The starting design is a compact helical minibinder of 94 residues, modelled against the acyl carrier protein of the actinorhodin polyketide synthase from Actinoplanes. Carrier proteins of this family hold the growing polyketide chain while partner enzymes work on it.

Target sequence: MTTFTMEDLGAVLKDAAGAPETGAWNDDVLDLPFYELGYDSLALLEVSARIGRQFKIAIPDDAVVEMKTPRIAVEYINARITGA

Starting binder sequence: SVREEMIEELEELLDKLKEAEPDDYEEILEELKELVQKHIGKFGDEEEVRKLERISDFNFAPLEEDEDLSDEQIETYKRIILQVKIEELIDILQ

A model of the two together, with the target as the first chain:
Amino acid sequence: MTTFTMEDLGAVLKDAAGAPETGAWNDDVLDLPFYELGYDSLALLEVSARIGRQFKIAIPDDAVVEMKTPRIAVEYINARITGA
Amino acid sequence: SVREEMIEELEELLDKLKEAEPDDYEEILEELKELVQKHIGKFGDEEEVRKLERISDFNFAPLEEDEDLSDEQIETYKRIILQVKIEELIDILQ
């Protein structure tokens, strides 16, 4: 069983868009909107596409609309991995 | 209030986006920027002003210059970006 983690999300974000403006990538930022962390919607579209390829799951482009925070993104992606 | 009025205008713009054709996306972007600038001077919190300006300070040039995106993907991305940005502005105002 493959589980997508906050660490996985952080790695893809760093590779695609750089470190968060808040500096730290840990549980303290789980519920901050991505725009507070300095990640815009274009970066999120790129990240979503990379995750889909890496984890071999279909992530529709408009899923970015739902992925408002790191917690929501991690939960959304895990639901897609498990087929929910 | 200024917040409530602005939220109502943003929700109307979001409704407009739902019915829009791709040819309308640049107009909607301009309407979004004008809407933010119309109200921005009425806010006293400098950090809130910075967030509102930052979220609305974008354009579609990065999409149009991306050689890996098809015309259809560019249209889809424009709609998604507009929706995300409008919803982020509403979120800040609430």
């Amino acid at each position: 069983m493959t589980t997508f983690t906050m660490e996985d999300l952080g790695a893809v974000l760093k590779d695609a868009a750089g470190a968060p403006e808040t500096g730290a990538w840990n549980d303290d930022v789980l519920d901050l909107p991505f725009y507070e962390l300095g990640y815009d919607s274009l970066a999120l579209l790129e990240v979503s596409a990379r995750i889909g390829r890496q984890f071999k799951i279909a992530i529709p482009d408009d899923a970015v609309v739902e992925m408002k925070t790191p917690r929501i993104a991690v939960e959304y992606i895990n639901a897609r991995i498990t087929g929910a | 209030s200024v917040r409530e009025e602005m939220i109502e205008e943003l929700e109307e713009l979001l409704d407009k986006l739902k019915e829009a054709e791709p040819d309308d996306y640049e107009e909607i972007l301009e309407e979004l920027k004008e809407l933010v600038q119309k109200h921005i001077g009425k806010f006293g919190d400098e950090e809130e002003v910075r967030k509102l300006e930052r979220i609305s300070d974008f354009n579609f040039a990065p999409l149009e210059e991306d050689e890996d995106l098809s015309d259809e993907q560019i249209e889809t991305y424009k709609r998604i970006i507009l929706q995300v940005k409008i919803e982020e502005l509403i979120d800040i105002l609430q």

How does this binder sit? Two of its helices do the work. Helix 5 supplies most of the contacts. Near its start, Tyr77 rests against the target's Leu45 and Asp61, and Ile80 covers Leu45, Asp61 and Asp62. Ile81 also touches Leu45, Gln83 lies on Val65, and Val84 reaches Ser41 and Val65. Further along, Glu87 forms a salt bridge with the target's Lys68, while Glu88, Asp91 and Ile92 gather around Tyr35, Asp91 through a hydrogen bond. Helix 3 adds a second edge: Lys51 pairs with the target's Glu36, Arg54 pairs with Glu21, and Ile55 leans on Tyr35. So the target offers a greasy patch bordered by charge, much of it acidic.

Every structure and every outcome here is computed, not measured, and whether any of these designs really binds is unknown. Each variant is compared with the reference, meaning the best design so far, which at first is the starting design.

What does the substitution Tyr77→Ile do, near the start of helix 5?

Result: the variant is far inferior to the reference by the score, and the reference stays. Tyr77 begins against the target's Leu45 and Asp61. With Ile77 the model settles on no dependable placement, so no new contacts can be read. A likely reason is that isoleucine is smaller than tyrosine and has no polar group to offer beside Asp61.

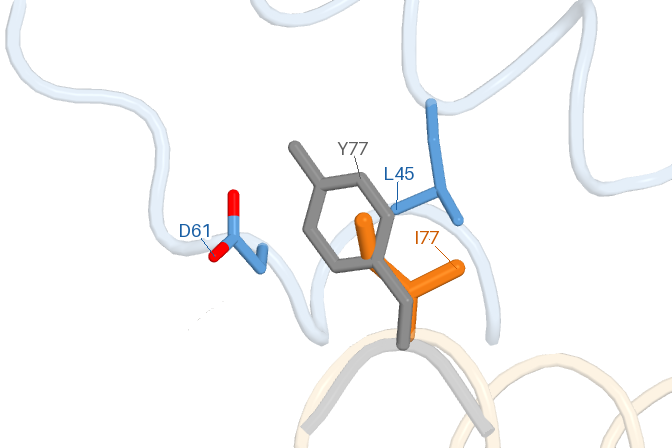
Tyr77→Ile laid onto the earlier design's pose, with the target's Leu45 and Asp61; the old side chain is gray, the new one orange and the target's residues blue. Only one of the repeated predictions is pictured each time, with dashes for its possible hydrogen bonds; a bond that most other predictions lack is treated as absent in the text.

What happens when helix 3 takes Lys51→His and the far end of helix 5 takes Asp91→Met?

Result: this variant is expected to be a weaker binder, and the reference is unchanged. Lys51 gives up its salt bridge with the target's Glu36, and His51 makes only slight contact with Tyr35. Asp91 loses its hydrogen bond to Tyr35, and Met91 finds no lasting partner. Ile55 also comes away from Tyr35, though Ile80 gains Val64. The loss of two polar interactions probably matters, but the pair does not show which counts more.

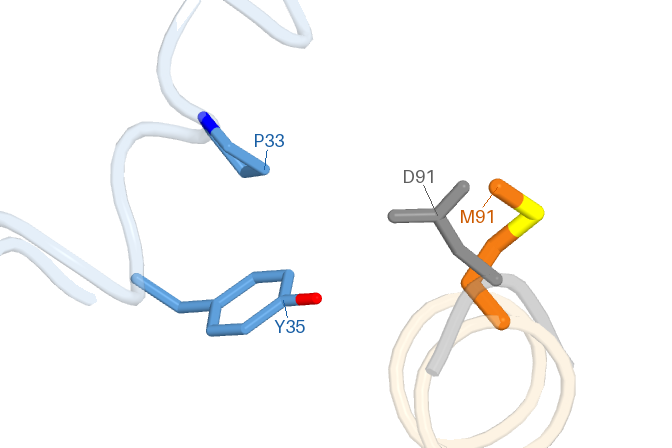
Asp91→Met, with the target's Pro33 and Tyr35.

Val84 lies in the middle of helix 5. What does one extra carbon do there, in Val84→Ile?

Result: binding is predicted to stay about level, so the reference is kept. Val84 touches the target's Ser41 and Val65; Ile84 keeps both and adds Val64. The modest gain in greasy surface apparently brings no predicted advantage.

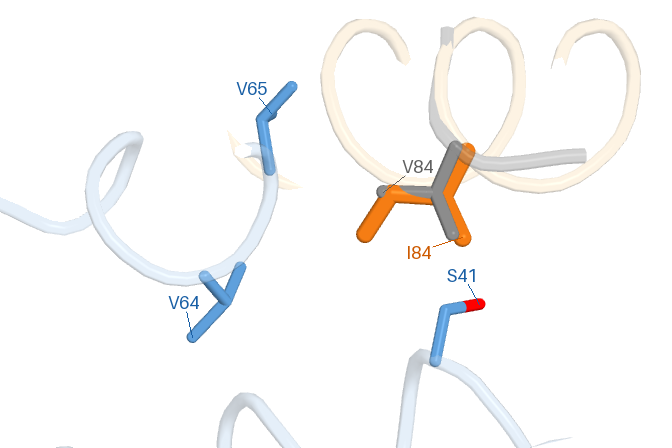
Val84→Ile, with the target's Ser41, Val64 and Val65.

Now two substitutions in helix 5 together: Thr76→Arg and Gln83→Tyr. Does the pair change the prediction?

Result: by the score the variant and the reference are nearly equal, and the reference carries on. Thr76 has little contact with the target's Asp61, whereas Arg76 forms a salt bridge with it. Tyr83 stays on Val65, as Gln83 does, and Ile81 gains Leu42. The contacts do not explain why these additions bring no predicted benefit.

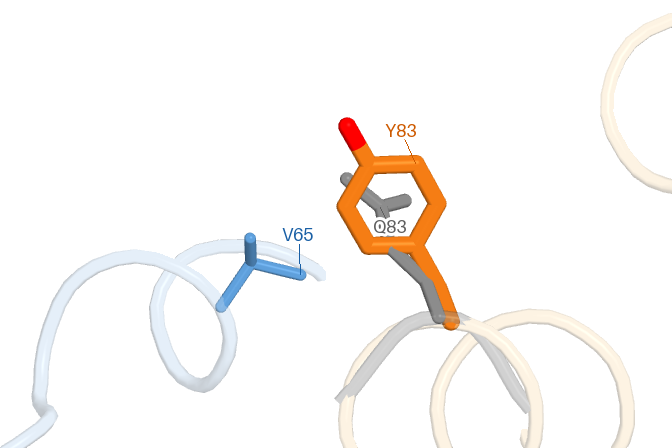
Gln83→Tyr, with the target's Val65.

What if the end of helix 5 receives Glu88→Pro and Asp91→Phe?

Result: the pair is predicted to impair binding severely, and the reference holds. In the reference, Glu88 lies against the target's Tyr35 and Asp91 hydrogen-bonds to it. The variant's pose is too uncertain to say what replaces those contacts. Proline tends to disrupt helices, which may contribute, but the two substitutions cannot be separated here.

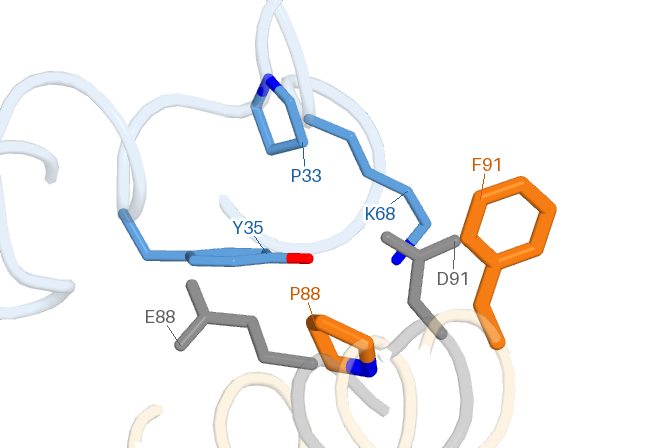
Asp91→Phe and Glu88→Pro laid onto the earlier design's pose, with the target's Pro33, Tyr35 and Lys68.

Turn to helix 2. What does His39→Tyr do?

Result: the score hardly distinguishes the two designs, and the reference remains. His39 has no lasting contact with the target, and neither does Tyr39. A residue away from the interface would be expected to have little direct influence on it.

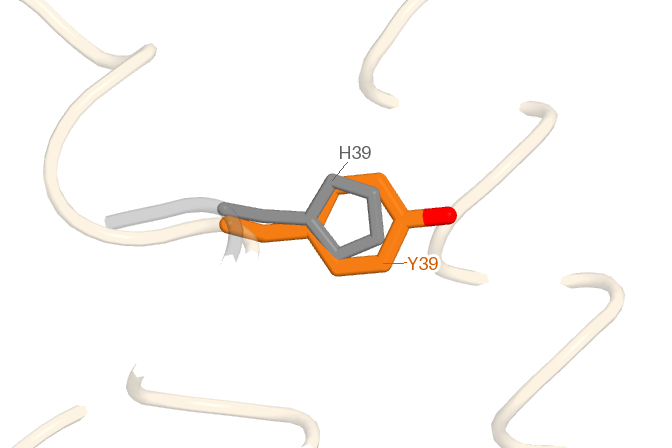
His39→Tyr, with no target residue close enough to be drawn.

What follows from Arg54→Lys in helix 3 combined with Tyr77→Glu in helix 5?

Result: the variant is expected to be a much weaker binder, so the reference does not change. Arg54 starts in a salt bridge with the target's Glu21, and Tyr77 starts against Leu45 and Asp61. No trustworthy arrangement emerges for either new side chain. Lysine preserves the positive charge at 54, while glutamate puts a negative charge near Asp61; repulsion there is a plausible cause, though the pair leaves it unproven.

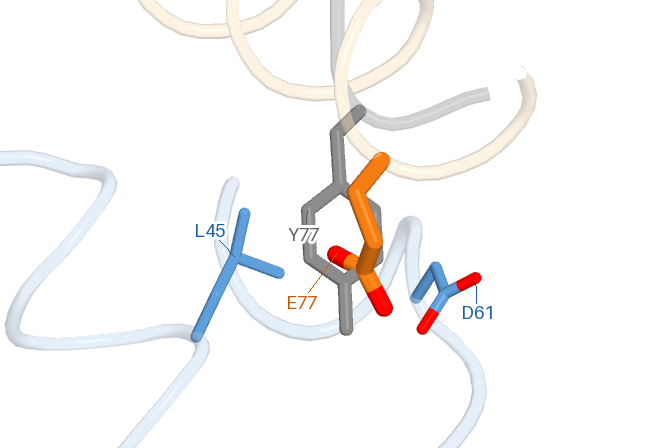
Tyr77→Glu, with the target's Leu45 and Asp61.

How does position 80, in helix 5, respond to Ile80→Met?

Result: the variant is inferior by a wide margin on the score, and the reference stands. Ile80 covers the target's Leu45, Asp61 and Asp62, but the model cannot place Met80 with confidence. Methionine is longer and more flexible than isoleucine, and may suit this spot less well.

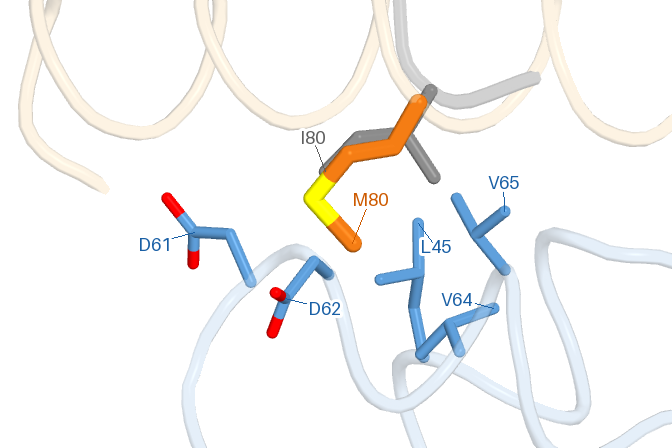
Ile80→Met, with the target's Leu45, Asp61, Asp62, Val64 and Val65.

What does helix 5 make of Arg79→Glu together with Val84→Tyr?

Result: binding is predicted to be badly impaired, and the reference is retained. Arg79 makes slight contact with the target's Asp62, and Val84 touches Ser41 and Val65. Neither replacement has a reliable predicted position. Reversed charge near Asp62 and a much bulkier residue at 84 are both possible causes, and this variant cannot tell them apart.

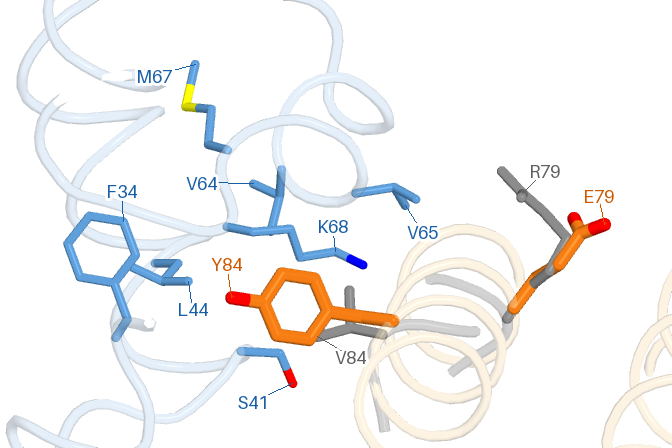
Val84→Tyr and Arg79→Glu, with the target's Phe34, Ser41, Leu44, Val64, Val65, Met67 and Lys68.

Back to position 77, this time with a long, positively charged side chain. What does Tyr77→Arg do?

Result: the variant is superior by the score and becomes the new reference. Arg77 keeps tyrosine's contacts with the target's Leu45 and Asp61 and adds a salt bridge with Asp61. Elsewhere, the binder's Pro62 and Leu63 now reach Leu42, and Arg79 pairs with Asp62. The simplest inference is that opposite charges favor arginine beside Asp61.

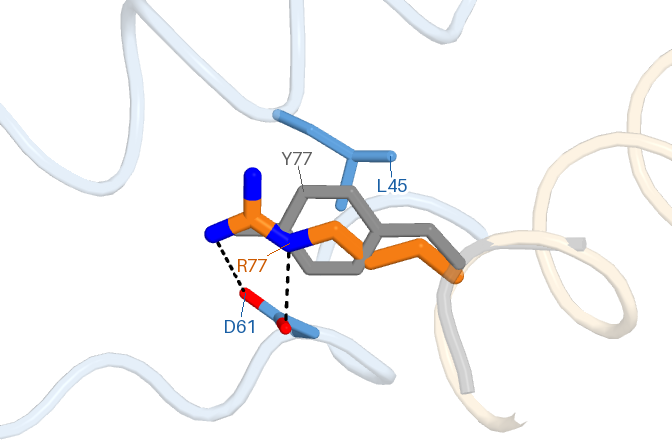
Tyr77→Arg, with the target's Leu45 and Asp61.

With Arg77 in place, what do Ile80→Val and Ile92→Met do to helix 5?

Result: the pair is predicted to improve binding, and both substitutions are carried forward in a new reference. Val80 keeps the full set that Ile80 has in the Arg77 design: the target's Leu45, Asp61, Asp62 and Val64. Met92 stays on Tyr35, as Ile92 does, and Ile81 gains Ser41. Both positions remain nonpolar, but the contacts do not reveal which substitution brings the gain.

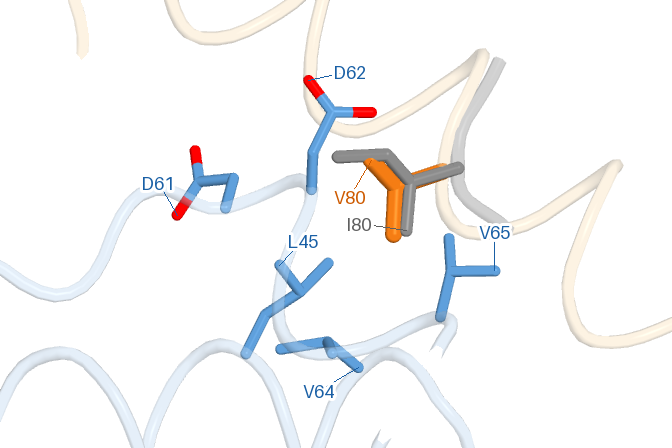
Ile80→Val, with the target's Leu45, Asp61, Asp62, Val64 and Val65.

What does the reference lose or gain through Arg79→His, in helix 5?

Result: the variant is expected to be a weaker binder, and the reference stays put. Arg79's salt bridge with the target's Asp62 disappears, and His79 has no lasting contact. Val80 also leaves Asp61. Some contacts appear: Lys51 touches Tyr35, Lys85 pairs with Asp40, and the backbone of Ile81 hydrogen-bonds to Ser41. These do not offset the drop in the prediction, perhaps because histidine is shorter and less reliably charged than arginine.

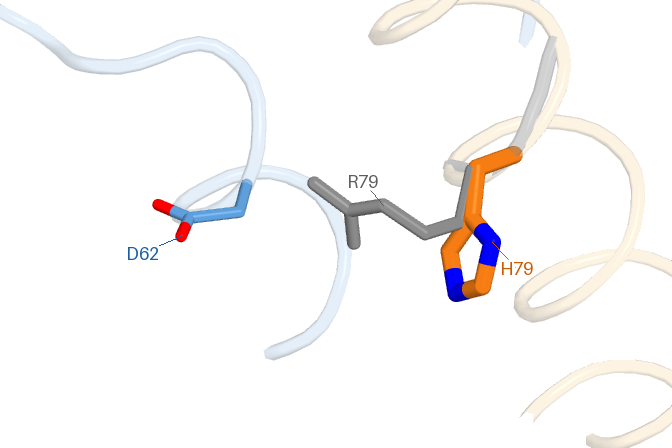
Arg79→His, with the target's Asp62.

What if Ile81→Val trims one side chain in helix 5 while Met92→Ile restores the earlier residue at 92?

Result: there is next to no predicted change in binding, and the reference is kept. Ile81 touches the target's Ser41, Leu42 and Leu45; the smaller Val81 holds Leu42 alone. Ile92 remains on Tyr35, just as Met92 does. Lys85 gains a salt bridge with Asp40, which might compensate, though that is uncertain.

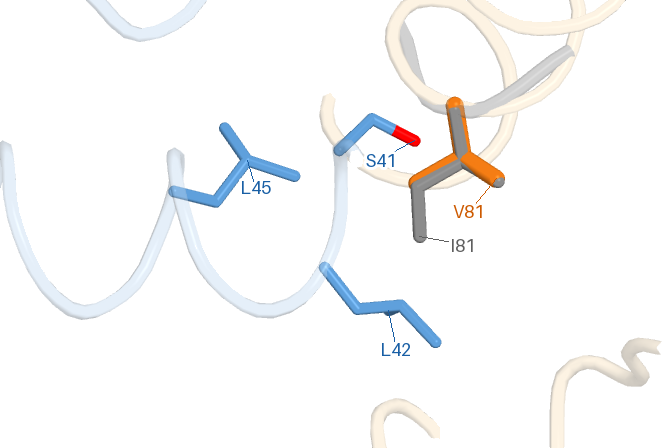
Ile81→Val, with the target's Ser41, Leu42 and Leu45.

In helix 3, what does a polar side chain do at position 55, in Ile55→Gln?

Result: by the score this variant is inferior, so the reference is not replaced. Ile55 has slight contact with the target's Tyr35 in the current reference, and Gln55 has none that lasts. Ile81 also lets go of Ser41. Glutamine is polar where isoleucine is greasy, which may make it a poorer neighbor for the tyrosine ring.

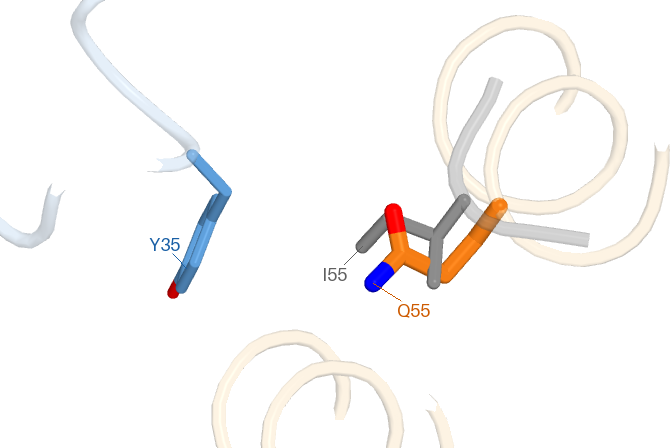
Ile55→Gln, with the target's Tyr35.

Can a large aromatic residue serve at position 91, near the end of helix 5? The substitution is Asp91→Trp.

Result: the variant is predicted to impair binding strongly, and the reference persists. Trp91 does touch the target's Pro33 and Tyr35, but Asp91's hydrogen bond to Tyr35 is gone. Pro62 loses Leu42, Val80 loses Asp61, and Ile81 loses Ser41. A likely reading is that tryptophan's bulk disturbs the fit and costs more than its new contact returns.

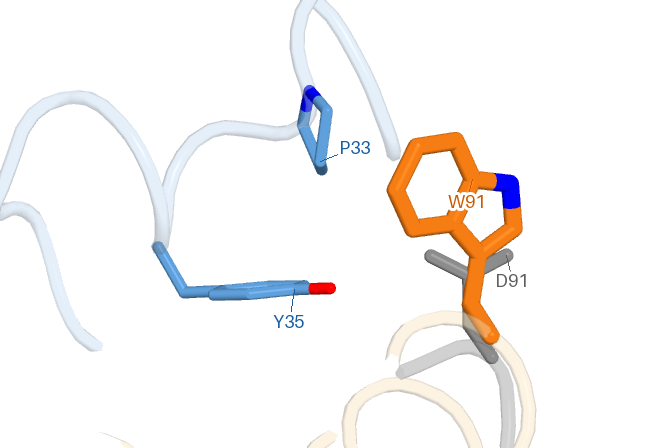
Asp91→Trp, with the target's Pro33 and Tyr35.

What do Glu88→Asn and Met92→Ile do together at the end of helix 5?

Result: the variant and the reference come out about even on the score, and the reference goes on unchanged. Asn88 stays against the target's Tyr35, as Glu88 does, and Ile92 takes over Met92's place on the same residue. With these contacts preserved, a level prediction is unsurprising.

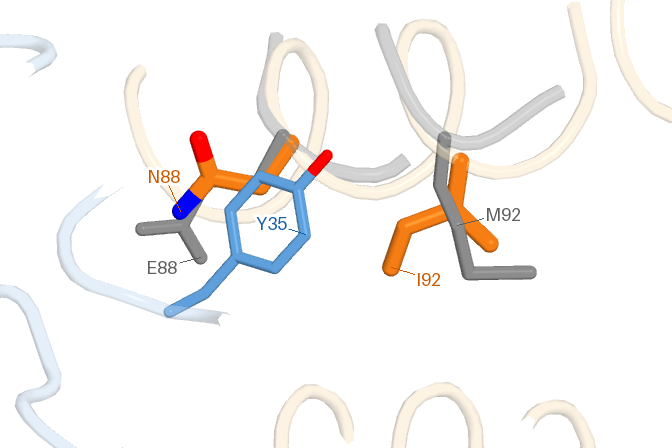
Met92→Ile and Glu88→Asn, with the target's Tyr35.

And Lys85→Asn with Glu88→Asn, again in helix 5?

Result: neither design is expected to bind noticeably more strongly, so the reference remains. Lys85 scarcely meets the target's Ser41, while Asn85 hydrogen-bonds to it. Asn88 again keeps Tyr35. Against that, Ile81 loses both Ser41 and Leu42. The gain and the losses may balance, but the contacts cannot settle it.

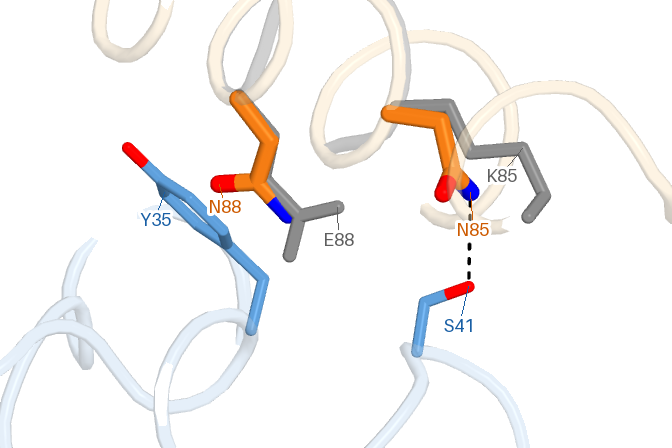
Glu88→Asn and Lys85→Asn, with the target's Tyr35 and Ser41.

What is the effect of Ile81→Val when it comes with Gln83→Glu, both in helix 5?

Result: the variant is expected to be a far weaker binder, and the reference is kept. Val81 holds the target's Leu42 but gives up Ser41 and Leu45. Glu83 remains on Val65, where Gln83 sits, and Lys51 gains Tyr35. The listed contacts do not account for so large a fall. The added negative charge is a suspect, since Ile81→Val also occurs in a variant that stays level, but the partner substitutions differ.

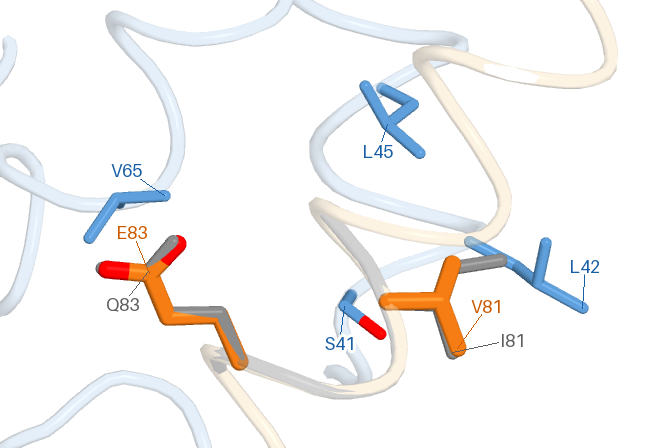
Ile81→Val and Gln83→Glu, with the target's Ser41, Leu42, Leu45 and Val65.

The best design overall is therefore the reference carrying Tyr77→Arg, Ile80→Val and Ile92→Met. It is predicted to be a far stronger binder than the starting design, and its modelled interface is a confident one.

Final binder sequence: SVREEMIEELEELLDKLKEAEPDDYEEILEELKELVQKHIGKFGDEEEVRKLERISDFNFAPLEEDEDLSDEQIETRKRVILQVKIEELIDMLQ

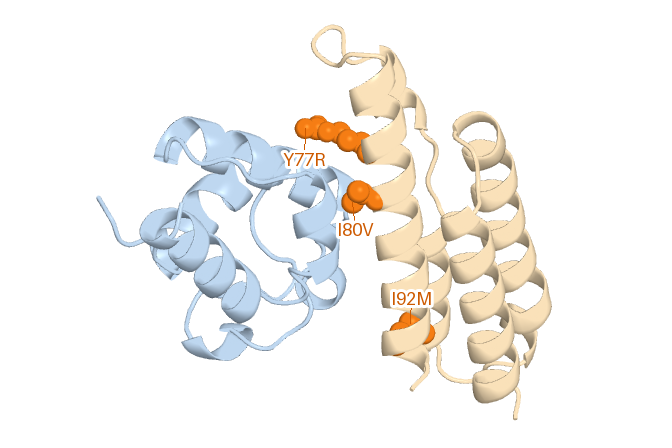
The whole final complex, with the target in pale blue, the binder in pale orange and the side chains that differ from the start as orange spheres.

What, then, does this target want from a binder? The predictions favor a helix whose greasy face covers Leu42, Leu45, Val64 and Val65, with charges at its border matched to the target's own.

Position 77 gives the clearest lesson. Arginine, tested alone, meets Asp61 with opposite charge and is predicted to help; isoleucine alone is strongly unfavorable, and glutamate fares badly in a pair. Position 79 also favors arginine, which pairs with Asp62: histidine alone is worse, and glutamate appears in a pair that fails.

Position 80 wants a compact, branched, nonpolar residue. Valine belongs to an improved pair, whereas methionine alone does poorly in the starting design. At 84, valine and isoleucine serve about equally, and tyrosine is a doubtful choice because it is tested only in a failing pair. Position 81 favors a nonpolar residue, with isoleucine covering more of the target than valine. At 83, glutamine is a sound choice, tyrosine looks tolerable in its pair, and glutamate is suspect.

Around Tyr35, the predictions favor keeping Asp91 and its hydrogen bond. Tryptophan alone is a poor exchange despite touching more of the target, and methionine and phenylalanine both occur in losing pairs. Position 92 seems to accept isoleucine or methionine, and 88 seems to accept glutamate or asparagine, although every test of these involves a second substitution. In helix 3, position 55 is better nonpolar than as glutamine.

Three salt bridges in the final model are also worth keeping: Lys51 with Glu36, Arg54 with Glu21, and Glu87 with Lys68. The evidence for them is thinner, since 51 and 54 change only in pairs and 87 is never varied.

What the predictions advise against is negative charge facing Asp61 or Asp62, bulk forced in at 91, and the assumption that more contacts mean stronger binding. Several variants gain contacts and are still predicted to be no better, or worse.